# Sequence edits in a minibinder against a Gordonia LeuA domain

The target was a Gordonia protein containing the allosteric (dimerisation) domain of 2-isopropylmalate synthase, LeuA: MRSIQIHPTSLTPYGHGVRRLPTWFPPEAATMTTASFNNTYAPTGAISLDDLRIEPSAADMVRCTANVTVAARTVSLEATAAGTIGAMTSMLYDIGAGVEIMSFYQQTEGAEIITYLLCDRDGDRCWSYGRGRTGDESAVNALISGANQLAKN

The starting design was a 68-residue minibinder: MSSNGDHLDYILKIIRKWAPKSKKGEMTEEDVEEYAEELEEVLDKFGLELVGFDVDKEGVEIIWRRKR

Modelled complex:
């Protein structure tokens, strides 16, 4: 079953701070301050990503390498997958911070792309958000934010 | 073997295929049906099923769950 319904937009007549959000996002997020929203759904944390490199590999795969920092320790990781998100997910699993993606919303905002994810790790769930100049960049940022929210140990 | 993120990579390829038409607001009901069928096919290969899909000029929303 699917529909072509128009996605509801925020209906604040003249206010600021109201966001267009996916239907599965917490409704209170729509009116958070920018600082509270970013701290809740796009926190920086123990996990950060540097120097992501992407190159073609055999069979229409991509090979990605990155420096991933966890709690001030940096490791060089690599993964081959169908695309950047699969490679990044694999790298996160390698360091014990893997998450499963359950829902996806992506939108354009000016020159940026915004991605929202519903992430799951062992039954614990979080909503995450990321920005970027491309769909892949914004999705990677949202994924890292989700991993930071769900990280244990 | 496929990684846990590969389904999203394939979904993003489908999004990019349809983006020229969706961003112009030119999607017909038939186009949305075809778009959803492509998503269902990809999700099915990963043991997932499509439970929600909405697309407009501004963005795309996709919800799935694991098959039983």
């Amino acid at each position: 079953m699917r529909s072509i319904q128009i996605h509801p937009t925020s209906l604040t007549p003249y206010g600021h701070g109201v966001r267009r959000l996916p239907t599965w996002f917490p409704p209170e997020a729509a009116t958070m301050t920018t600082a509270s929203f970013n701290n809740t759904y796009a926190p920086t944390g123990a996990i950060s990503l540097d120097d992501l490199r992407i190159e073609p590999s055999a069979a229409d795969m991509v090979r990605c390498t990155a420096n991933v920092t966890v709690a001030a320790r940096t490791v060089s990781l690599e993964a081959t997958a169908a695309g950047t998100i699969g490679a990044m997910t694999s790298m996160l699993y390698d360091i014990g911070a893997g998450v499963e993606i359950m829902s996806f919303y992506q939108q354009t905002e000016g020159a940026e792309i915004i991605t929202y994810l519903l992430c799951d790790r062992d039954g614990d769930r979080c909503w995450s958000y990321g920005r970027g100049r491309t769909g892949d960049e914004s999705a990677v940022n949202a994924l890292i934010s989700g991993a930071n929210q769900l990280a244990k140990n | 073997m496929s990684s846990n993120g590969d389904h999203l990579d394939y979904i993003l390829k489908i999004i990019r295929k349809w983006a020229p038409k969706s961003k112009k607001g030119e999607m017909t009901e038939e186009d949305v049906e075809e778009y959803a069928e492509e998503l269902e096919e990809v999700l099915d290969k990963f043991g997932l099923e499509l439970v929600g899909f909405d697309v407009d000029k501004e963005g795309v929303e996709i919800i799935w769950r694991r098959k039983r």

All structures and binding effects described here were computed, and none was measured.

In the starting model, binder helix 1 lay against target residues A82 to G86 and the nonpolar side chains of I85, I101 and F104. Binder strand 2 paired with the target strand that runs from E100 to T108 and also touched target P22 to W24. Binder helix 2 faced target R2. Edited positions below always belong to the binder.

(1) For L8P, in helix 1, predicted binding to the target was steady. L8 had rested against target I85, I101 and F104, and proline kept the first two contacts. Proline can disrupt a helix, but its small nonpolar ring appeared to be tolerated this near the start of one. The starting design was retained.

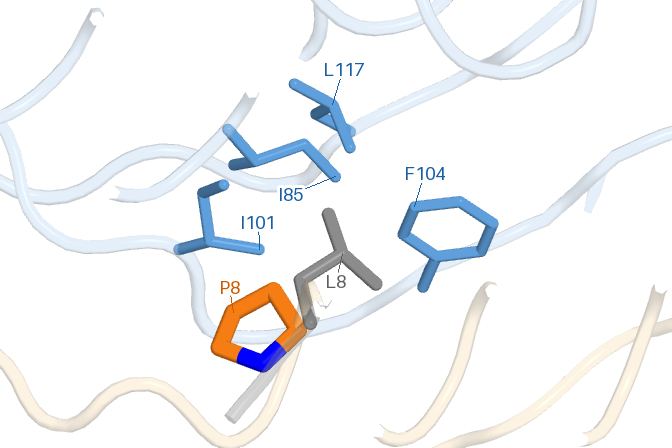
L8P beside target I85, I101 and F104, with the old side chain in gray, the new one in orange and target residues in blue. These views use one predicted model apiece and draw its polar contacts as dashes; only those that persist from model to model count as bonds in the text.

(2) D9E in helix 1 with W64F in strand 2 registered a predicted affinity loss. D9 had hydrogen-bonded to the backbone of target G83, T84, I85 and G86, whereas the longer glutamate bonded only to I85. F64 lacked tryptophan's hydrogen bond to the target I101 backbone and its contact with F104, although it made a backbone bond with M102. Either edit could explain the loss, and neither was kept.

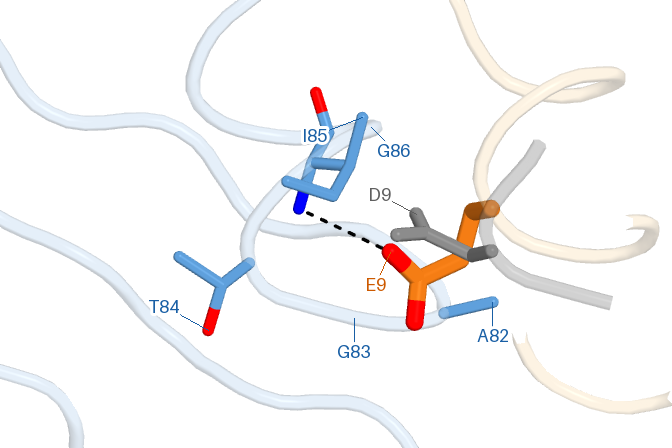
D9E beside target residues A82 to G86.

(3) The variant with L8Q and, in helix 2, E29A was modelled to associate less readily than the best design so far. Position 29 had no stable target contact before or after. Q8 touched target I85 and I101 but not F104, just as proline had. A polar amide among nonpolar side chains is therefore a likelier cause than the missing contact, though an indirect effect of E29A remains possible. The variant was dropped.

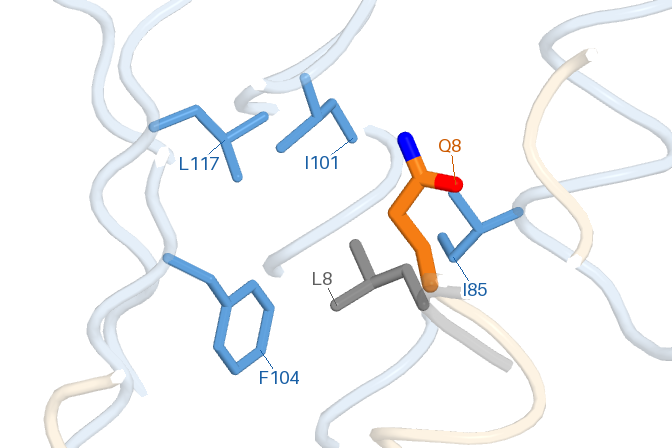
L8Q beside target I85, I101 and F104.

(4) For L12R in helix 1 with D56E in strand 1, computed binding was essentially unchanged. R12 gave up leucine's contact with target F104, but touched G135, hydrogen-bonded to Q106 and formed a salt bridge with D136. E56 preserved the salt bridge to target R20 and added a contact with target H7. The new polar interactions may only have offset the lost nonpolar packing, and the edits were not adopted.

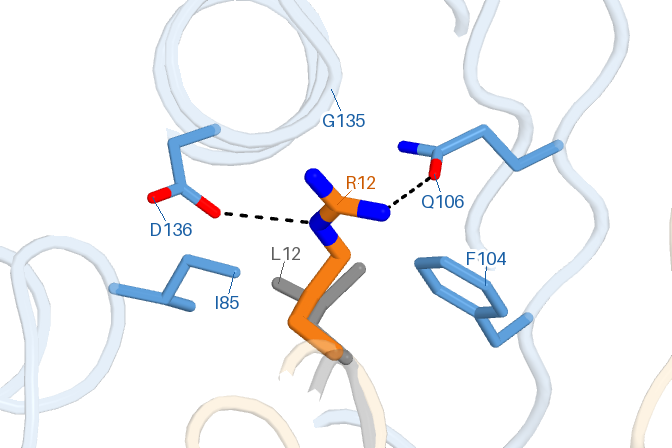
L12R among target F104, Q106, G135 and D136.

(5) D6E in helix 1 with R66E in strand 2 appeared neutral for predicted affinity. E6 still touched target A82 but no longer bonded to its backbone. R66E replaced a salt bridge to target E100 with two neighbouring negative charges. Both changes look unfavorable, so the contacts do not explain the result. The starting design remained the best so far.

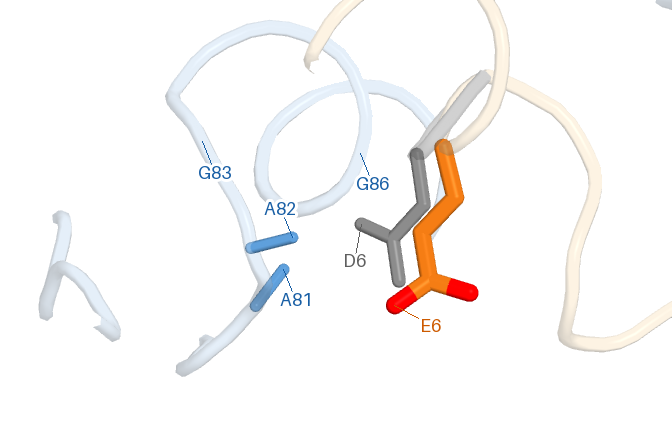
D6E beside target A81, A82 and G83.

(6) The G52Y variant, edited in strand 1, was predicted to associate more readily than the best design so far. Glycine had made no lasting target contact, whereas the tyrosine lay against target Q5. The ring probably added buried surface, and tyrosine also generally suits a strand better than glycine does. Binder E58, E61 and I62 each lost an interaction, to target R20, W24 and F104 respectively, without cancelling the gain. G52Y was carried forward.

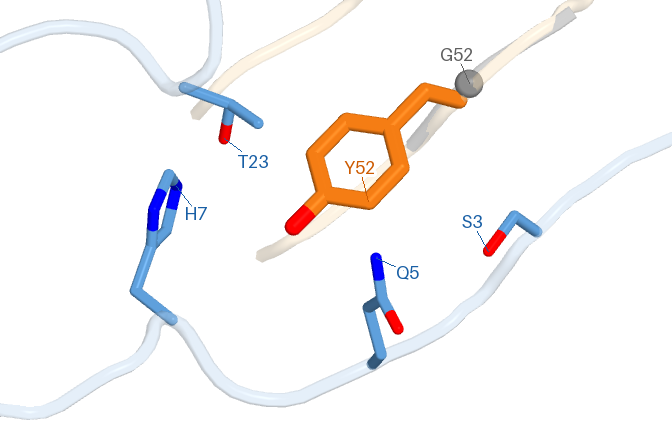
G52Y near target S3, Q5 and H7.

(7) For L8H with F53H, in strand 1, predicted binding was much lower. The complex could not be modelled with confidence, so the new contacts are unknown. L8 had occupied the target's I85, I101 and F104 patch, and F53 had paired backbone to backbone with target S3. Two polar rings in place of hydrophobic side chains could have disturbed the interface, the binder's fold or both. The variant was discarded.

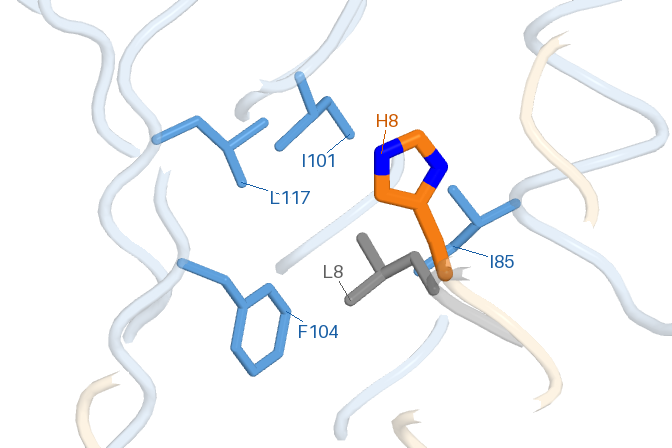
L8H with target I85, I101 and F104.

(8) D9E with I63V, in strand 2, registered a large predicted affinity loss. V63 touched target W24 as isoleucine had. E9 bonded to the backbone of only target T84 and I85, having lost G83 and G86, and came near the negative charge of D136. As in variant 2, the extra methylene seemed to misalign the carboxylate with the start of the target helix, although I63V may have contributed. Neither edit was kept.

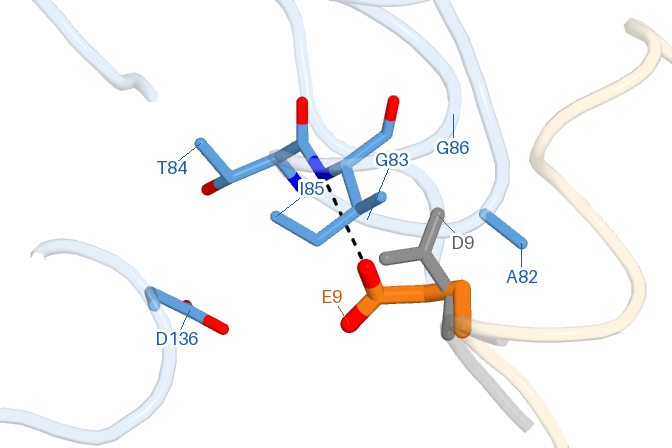
D9E beside target G83 to G86 and D136.

(9) The variant with D54N, in strand 1, and W64V was modelled to associate far less readily than the best design so far. N54 lost aspartate's contact with target H7. Tryptophan had covered target I101 through F104 and bonded to the I101 backbone, while valine only touched M102 and paired with its backbone. The shrunken contact at position 64 is a plausible cause, but the two edits were not separated. Both were dropped.

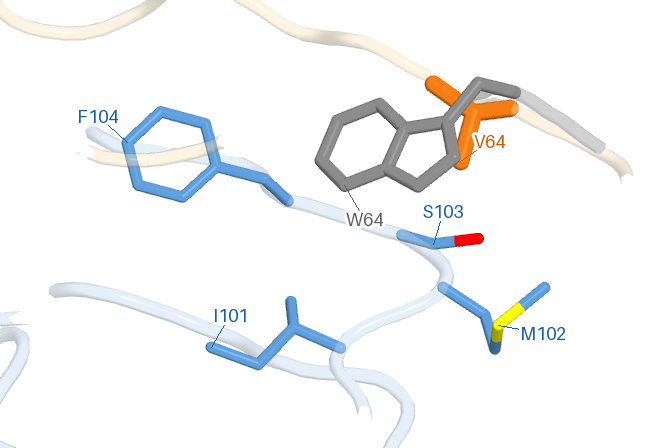
W64V beside target I101, M102, S103 and F104.

(10) For E58I, in the loop between the binder's strands, predicted binding held steady. Both residues made the same backbone hydrogen bond with target T108, an interaction that needs no particular side chain. The glutamate's charge thus appeared dispensable. The G52Y design remained the best so far.

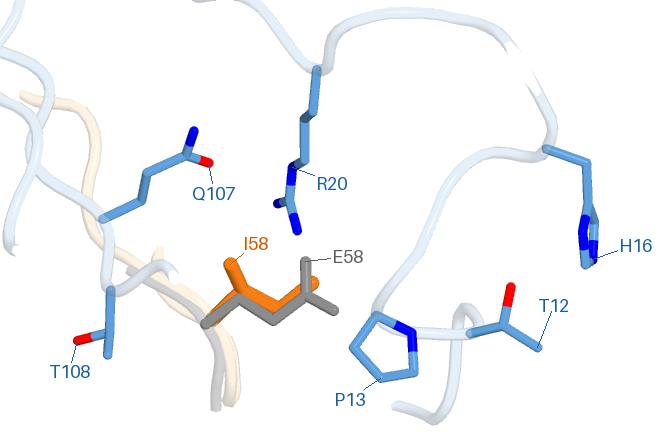
E58I near target R20, Q107 and T108.

(11) L48Y in strand 1 with E58I registered a predicted affinity gain. L48 had no persistent target contact, but Y48 lay against target E100 and M102 and hydrogen-bonded to E100. Tyrosine suits such a mixed surface, offering a ring for the methionine and a hydroxyl for the carboxylate. I58 added a hydrogen bond to target T108, and binder W64 gained a backbone bond with target M102. Because E58I alone had been neutral, the gain most likely came from L48Y. Both edits were carried forward.

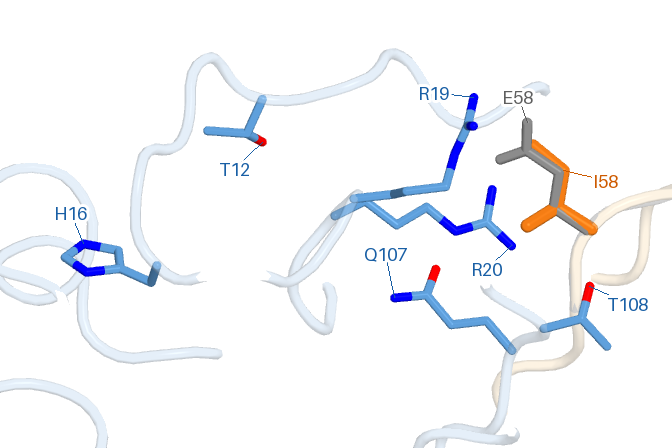
E58I near target R19, R20, Q107 and T108.

(12) The A36Y variant, edited in helix 2, was predicted to associate about as readily as the best design so far. Alanine had only grazed target I4, and tyrosine found no stable contact. The added bulk apparently had no target surface to cover, and the edit was not adopted.

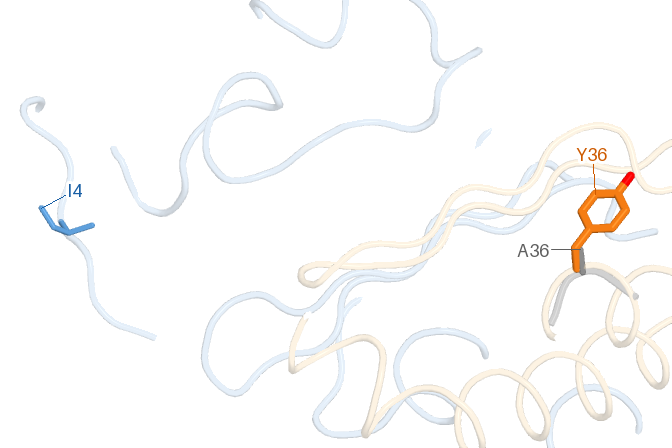
A36Y near target I4.

(13) For E61I, in strand 2, computed binding was about the same. I61 kept the contacts with target P22 and Y105 and added W24, but lost the contact and hydrogen bonds with T23. Elsewhere, binder Y52 reached target W24, and binder D56 exchanged its salt bridge with target R20 for a contact with target L11. Nonpolar gains seem to have balanced polar losses, and E61 was retained.

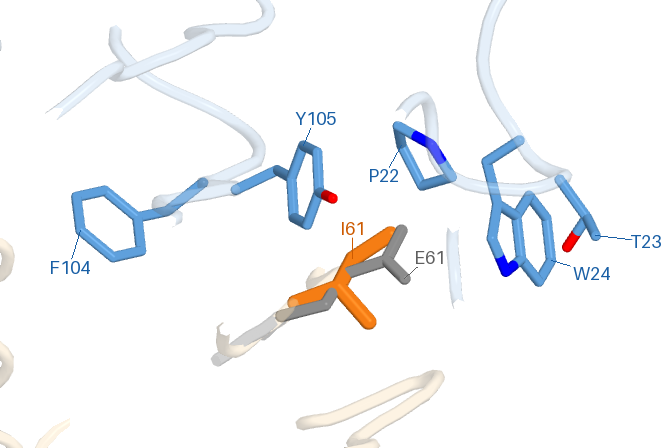
E61I among target P22, T23, W24 and Y105.

(14) L8V with Y10L, both in helix 1, appeared neutral for predicted affinity. Valine preserved all three contacts with target I85, I101 and F104, while L10 lost tyrosine's contact with A82. Binder S3 gained a hydrogen bond to the target G86 backbone, binder I62 gained one to target S103, and binder D9 lay near the like charge of target D136. A smaller aliphatic residue evidently could serve at position 8, but the pair was not adopted.

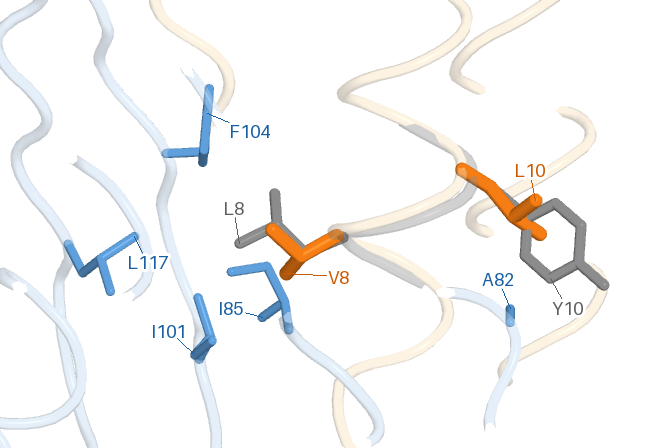
L8V and Y10L beside target A82, I85, I101 and F104.

(15) The variant with A36E and E40D, both in helix 2, was modelled to associate as readily as the best design so far. A36 had brushed target I4, and E40 had brushed R2 and I4. Neither replacement held a target contact, despite the positive charge of R2. This part of the helix seemed to contribute little, and the edits were left out.

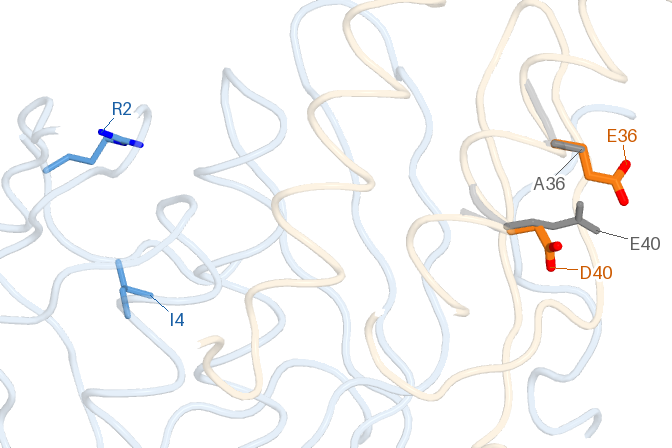
A36E and E40D near target R2 and I4.

(16) For D9Y with L12W, predicted binding was much lower. Y9 still touched target A82 and G83 but lost the I85 contact and all of aspartate's hydrogen bonds to the target backbone. W12 touched target G135 instead of F104. New interactions of binder N4 with target T89 and binder Y52 with target T23 did not compensate. The lost hydrogen bonds are a likely cause, possibly compounded by the bulk at position 12. The variant was discarded.

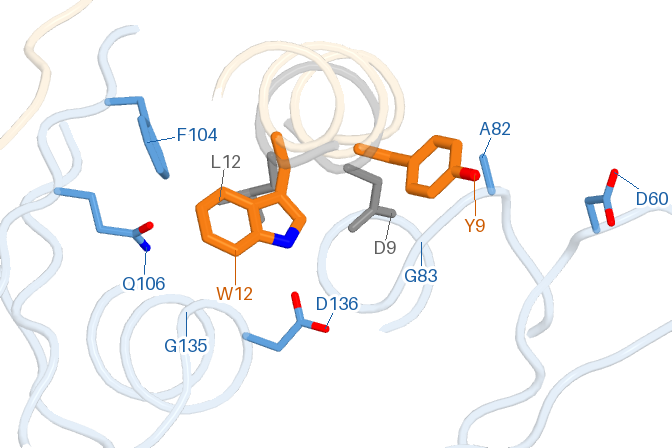
D9Y and L12W near target A82, G83, F104 and G135.

(17) L8Y with D9H registered a large predicted affinity loss. Y8 kept target I85 and F104 but exchanged I101 for A139. H9, like Y9, touched only target A82 and G83 and made none of aspartate's hydrogen bonds. This again pointed to position 9, although the larger ring at position 8 may also have fitted poorly. Neither edit was kept.

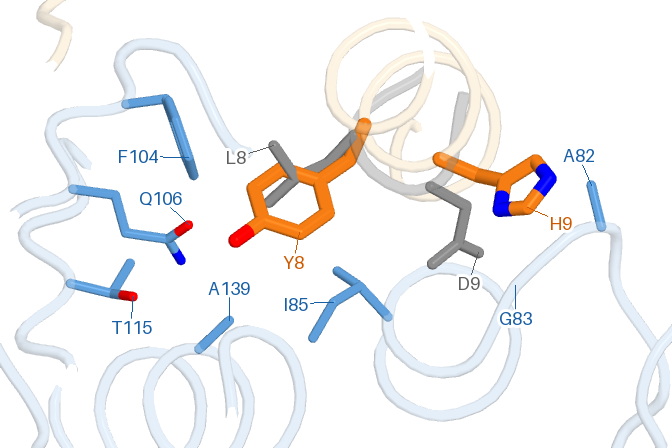
L8Y and D9H near target A82, G83, I85, F104 and A139.

(18) The variant with L8V and L12M was predicted to associate more readily than the best design so far. V8 again touched target I85, I101 and F104. M12 kept leucine's contact with target F104 and extended to G135 and D136, whereas arginine and tryptophan had reached G135 but left F104. The changes at binder S3, D9 and I62 repeated those of the neutral variant 14. This suggests that the flexible, nonpolar methionine made the difference, though it was never tested alone. Both edits were carried forward.

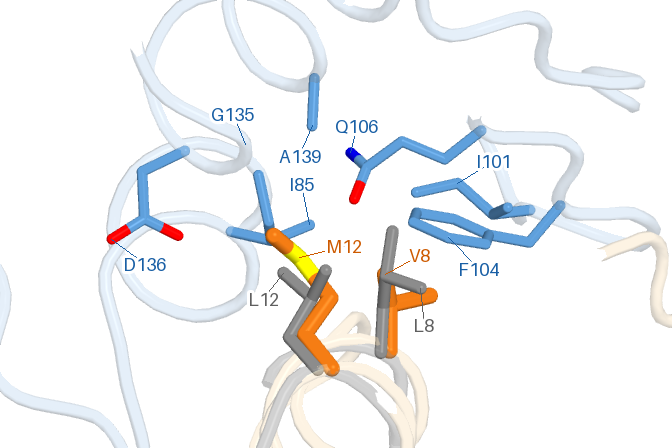
L12M and L8V among target I85, I101, F104, G135 and D136.

The best design overall carried L8V, L12M, L48Y, G52Y and E58I. Its predicted binding was far better than that of the starting design, and its interface was modelled with confidence.

Final sequence: MSSNGDHVDYIMKIIRKWAPKSKKGEMTEEDVEEYAEELEEVLDKFGYELVYFDVDKIGVEIIWRRKR

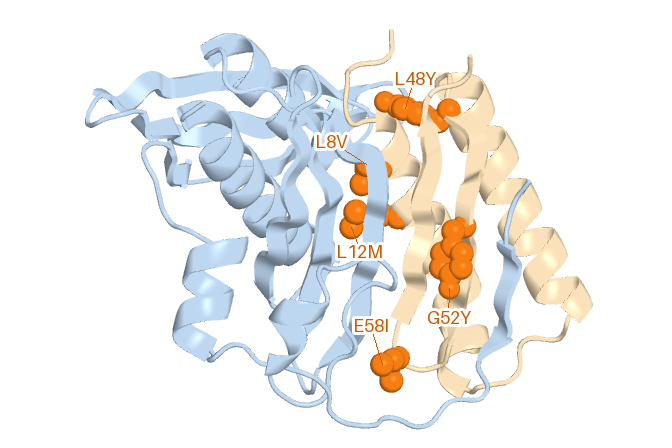
The final complex, with the target in pale blue, the binder in pale orange and side chains that differ from the start as orange spheres.

For this target, the predictions favor a binder whose helix 1 presents aspartate at position 9 to the backbone of target G83 to G86. Every variant that replaced it fared worse, although each carried a second edit. They also favor a compact nonpolar residue at position 8, against target I85, I101 and F104, and a flexible nonpolar one at position 12, spanning target F104 to G135 and D136. In the strands, they favor tryptophan at 64 over target I101 to F104, tyrosine at 48 against target E100 and M102, and tyrosine at 52 against target Q5. Backbone pairing with target S3, Q5, M102, F104, Q106 and T108 completes the modelled interface.

The predictions argue against longer or aromatic residues at position 9, polar residues at 8 and smaller residues at 64. Variants that altered charges at binder positions 36, 58, 61 and 66 changed computed binding little, so shape and well-placed hydrogen bonds appear to matter more here than peripheral salt bridges.